Interviewer: The binder covers a largely helical surface of the glycolipid transfer protein from Aureobasidium melanogenum, where a nonpolar patch is bordered by polar and charged side chains.

The target is: MAAFPPGGTFFDTLKRSFTDVPVESGKIATTQFLEACESLTTLFDVLGSTAFKPVKSDMTGNIKKIRDRQLAAPVDSETLQDLVRNELATKKHTATEGLVWLNRALDFTAQALRQNLTNSGEEVSVSFRSAYGNTLSKHHSFMIKPIFSAAMSATPYRKDFYAKLGDDQARVEKELGVWLSSLENIVKILNDFLASKEAKW

The starting minibinder, 67 residues with two helices, is: QEPPRLSEAELRALIAAAKRVAARRKRMRAEGEGDPKLVERELRLVLIFLSEFQEELAIVLEIKRQQ

Designer: Every structure and binding effect we discuss is inferred by computation, not measured.

Interviewer: Take A18S/L45F. The binder's A18, in helix 1, grazes target I147, and its L45, in helix 2, rests against P54, I144 and F148. Do these replacements make it stickier?

Designer: No, it is predicted to be about equally sticky. S18 still grazes I147, while F45 keeps leucine's partners and adds target D58, so the ring seems to fit without profit. The start remains the parent, meaning the best design so far.

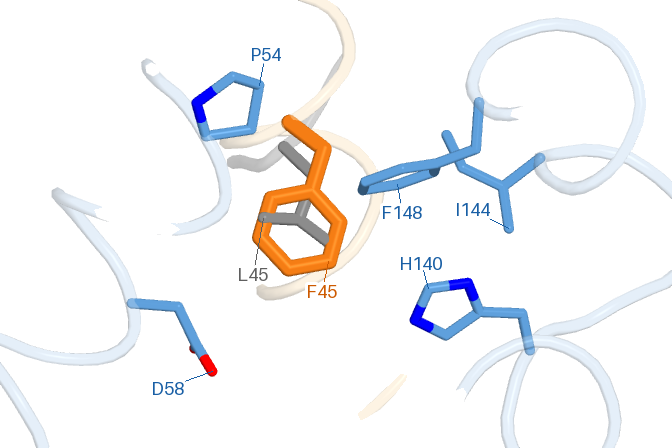
L45F by target P54, D58, I144 and F148, with the old side chain gray, the new one orange and target residues blue. Throughout, dashed lines are the polar contacts of just the one model drawn; the discussion ignores those that don't recur across predictions.

Interviewer: In helix 2, E42 hydrogen-bonds to target S141, including its backbone, and touches I144, while I48 lies against target K53 and P54. Does E42H/I48K help or hurt?

Designer: It hurts predicted binding, and no reliable bound arrangement emerges. Histidine may fail to replace the carboxylate's hydrogen bonds, or lysine may repel K53. This trial can't separate them.

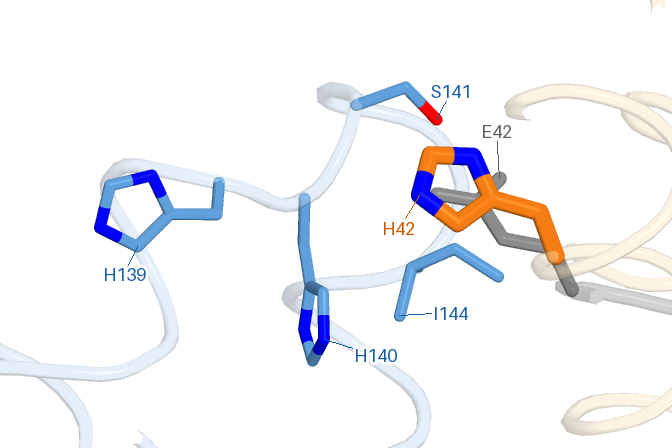
E42H by target H139, H140, S141 and I144.

Interviewer: A18S/I63M changes the alanine near target I147 and a helix 2 isoleucine with no lasting target contact. Gain, loss or neutral?

Designer: Neutral, as modelled. Neither new side chain steadily engages the target, which probably explains why, though a few contacts shift elsewhere.

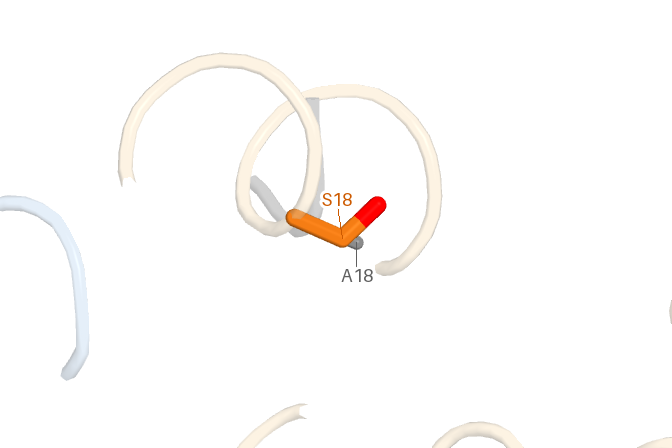
A18S, with no target residue near enough to draw.

Interviewer: E42A/E52Q replaces the glutamate bonded to target S141 and another in helix 2, lying against target T50 and K53. Is that neutral?

Designer: No, it's predicted to be detrimental, and the binder's placement is uncertain. Alanine cannot make the side-chain bonds to S141, a plausible cause, although E52Q may contribute.

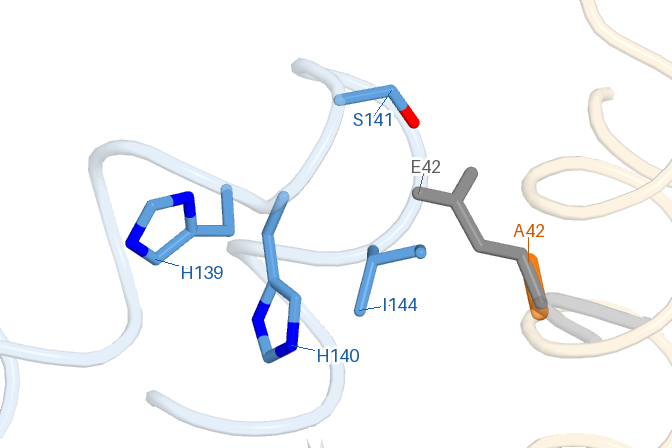
E42A by target H139, H140, S141 and I144.

Interviewer: How does E52S alone, shortening the side chain against target T50 and K53, rank against the parent?

Designer: Far above it in predicted binding, so it becomes the parent. S52 touches only K53, and binder F53 gains contact with target A151. In this setting, a smaller residue may let the neighbouring ring settle better.

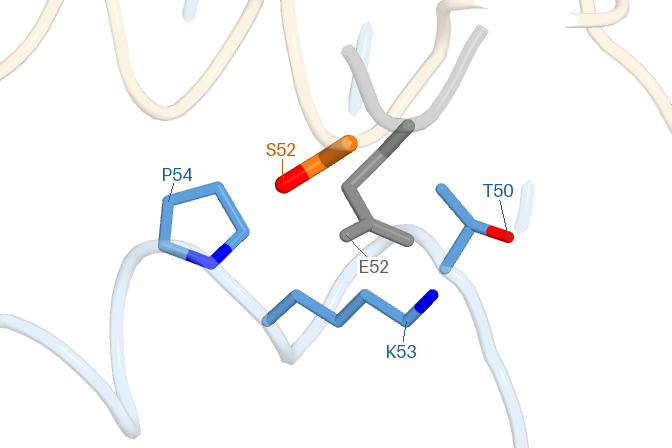
E52S by target T50, K53 and P54.

Interviewer: Binder A18 skims target I147, and S52 touches target K53. Does A18S/S52E make the binder stickier?

Designer: No, much less sticky, by prediction. S18 still skims I147 and E52 regains T50, but binder F53 loses target T50 and A151. That fits glutamate disturbing its neighbour, though A18S may share the cost.

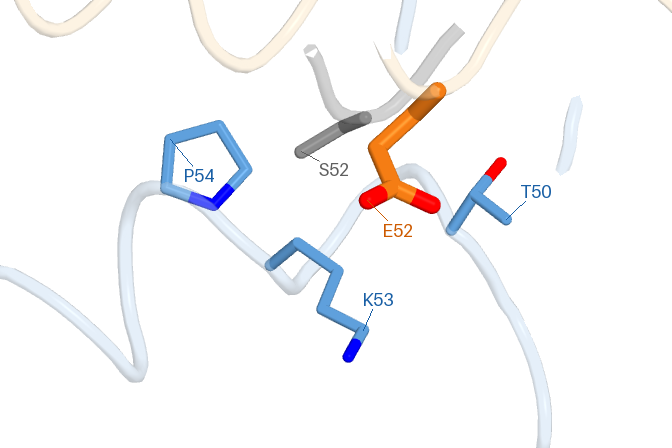
S52E by target T50, K53 and P54.

Interviewer: L6, in the binder's opening loop, sits against target A150, A151 and A154, and E42 holds target S141. Does L6Y/E42V help or hurt?

Designer: It's predicted to hurt badly, leaving no trustworthy pose. Valine cannot hydrogen-bond through its side chain, and tyrosine may crowd the alanines. All three variants lacking E42 fare poorly, but each carries a second replacement.

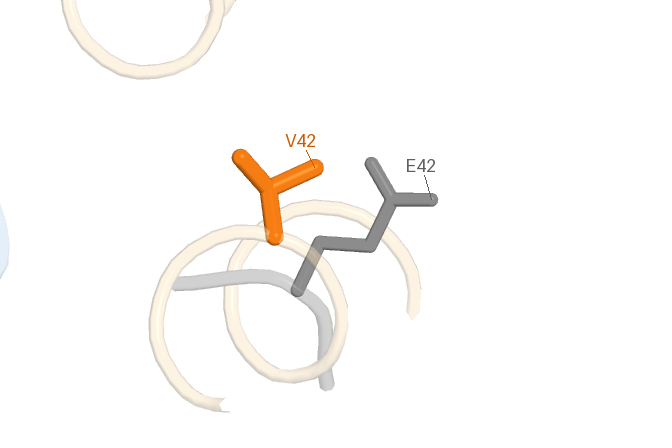
E42V, with the old binder laid onto the new pose and no target residue near enough to draw.

Interviewer: S52E/Q66R changes the serine touching target K53 and a glutamine late in helix 2 with no stable target partner. Gain, loss or neutral?

Designer: A large computed loss. E52 forms a salt bridge with K53 and R66 stays unengaged, while binder L6 loses target A150 and A154, and V21 loses target M143. Glutamate is the likelier culprit, and its charge pair apparently cannot offset the lost packing.

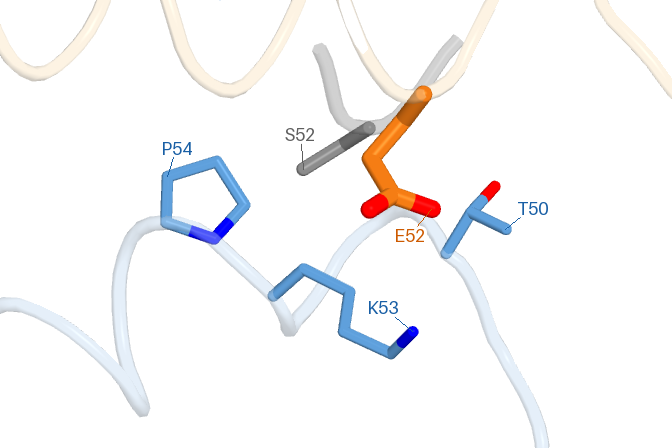
S52E beside target T50, K53 and P54.

Interviewer: Is A18S by itself neutral, given that the alanine only brushes target I147?

Designer: No, it's predicted to be slightly detrimental. Serine brushes I147 too, so the contacts don't explain it. Its lower helix propensity might.

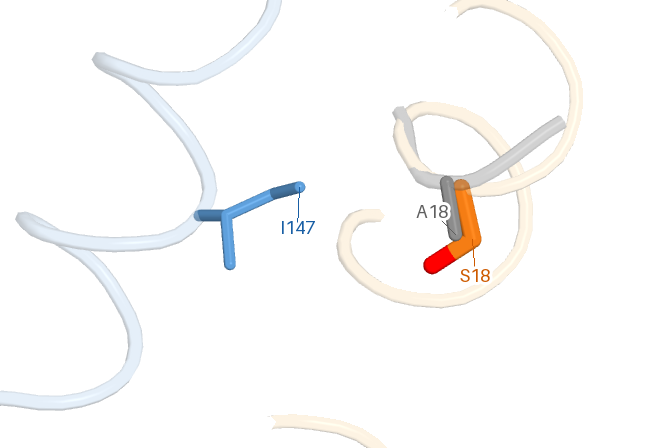
A18S by target I147.

Interviewer: F49, in helix 2, nestles among target P54, I147, F148 and A151. Where does F49K rank?

Designer: Below the parent in predicted binding. Lysine keeps P54 and hydrogen-bonds to the backbone of target T50 and A51, but gives up the other three partners. Those bonds seem a poor exchange for a ring covering nonpolar surface.

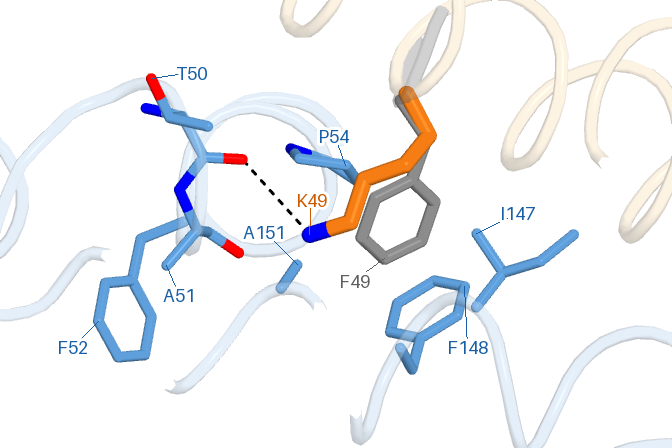
F49K among target T50, A51, P54, I147, F148 and A151.

Interviewer: In this parent, L45 makes only glancing contact with target P54, H140 and I144. Does L45Q make the binder stickier?

Designer: Yes, far stickier in the prediction, and it becomes the parent. Q45 settles against P54. Binder R5 gains target Y157 and a backbone bond to T155, and V21 reaches target I147, though some packing on A150 is lost. Glutamine may suit this partly polar spot and let the binder reseat, but it shows no hydrogen bond of its own to the target.

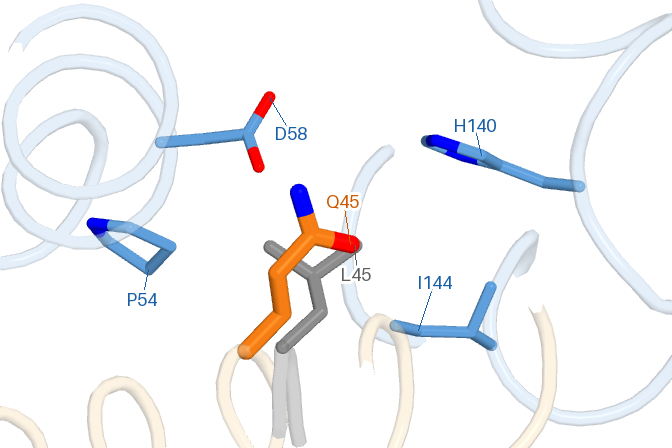
L45Q by target P54, D58, H140 and I144.

Interviewer: Now Q45 touches target P54, and E56, further along helix 2, hydrogen-bonds to target T50. Does Q45H/E56D help or hurt?

Designer: It hurts modelled binding greatly. H45 adds target F148 and a hydrogen bond to D58, yet D56 has no steady partner and binder R5 lets go of T155 and Y157. The stiffer ring may undo the seating that glutamine allows, though the shorter acid could also matter.

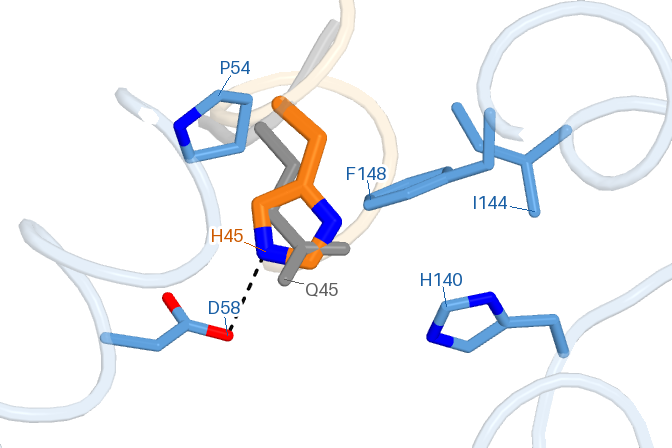
Q45H by target P54, D58, H140, I144 and F148.

Interviewer: A17, in helix 1, contacts target I147, and S52 now lies against target T50. Is A17R/S52E a gain, a loss or neutral?

Designer: A slight predicted gain, so both replacements enter the parent. R17 spans target P146 and I147, probably using its long aliphatic stem. E52 touches T50, hydrogen-bonds to target S49 and forms a salt bridge with K53. Glutamate may fit better with Q45 present, or arginine may be covering its cost.

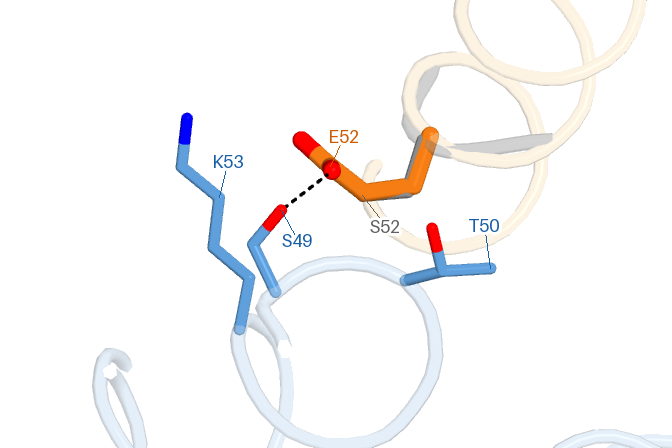
S52E by target S49, T50 and K53.

Interviewer: With binder A18 just reaching target I147 and E56 bonded to target T50, is A18S/E56D neutral?

Designer: No, it's predicted to be beneficial, and both are kept. S18 remains marginal, while D56 keeps the hydrogen bond and also presses against T50. That closer fit may help, but neither replacement is isolated on this parent, and aspartate makes no such contact alongside H45.

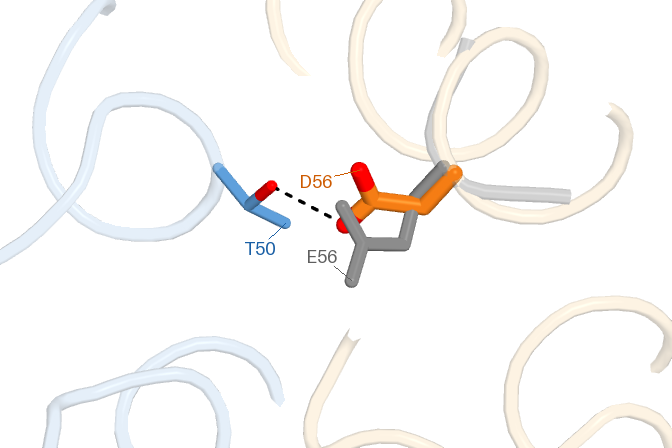
E56D by target T50.

Interviewer: Which design is best overall?

Designer: That one, with a confidently modelled interface and predicted binding far above the start. It carries A17R/A18S/L45Q/E56D, with position 52 back at glutamate.

Its sequence is: QEPPRLSEAELRALIARSKRVAARRKRMRAEGEGDPKLVERELRQVLIFLSEFQEDLAIVLEIKRQQ

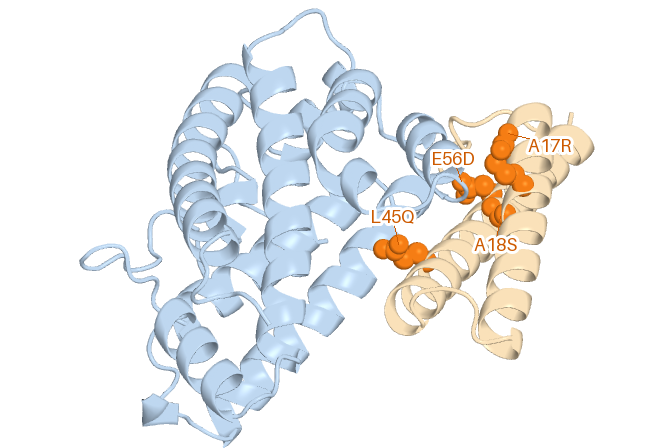
The whole final complex, with the target pale blue, the binder pale orange and side chains that differ from the start as orange spheres.

Interviewer: What does this target want from a binder?

Designer: The predictions favor a nonpolar centre on helix 2, with I48, F49 and F53 covering target P54, I147, F148 and A151. Polar anchors surround it: binder E42 bonds to S141, K37 pairs with E97, and R41 and R44 pair with D58. From helix 1, R17 and V21 cover target M143, P146 and I147, while R5 and L6 attach the loop. Several of these roles rest on modelled contacts alone.

At binder position 45 the predictions favor glutamine, and at 56 an acid that reaches target T50. Position 52 depends on context: serine is much preferred alongside L45, while glutamate is accommodated with Q45 and R17. They argue against lysine at 49 and, less directly, against histidine at 45 or losing E42. An added hydrogen bond or salt bridge is no assurance of better predicted binding when packing elsewhere gives way.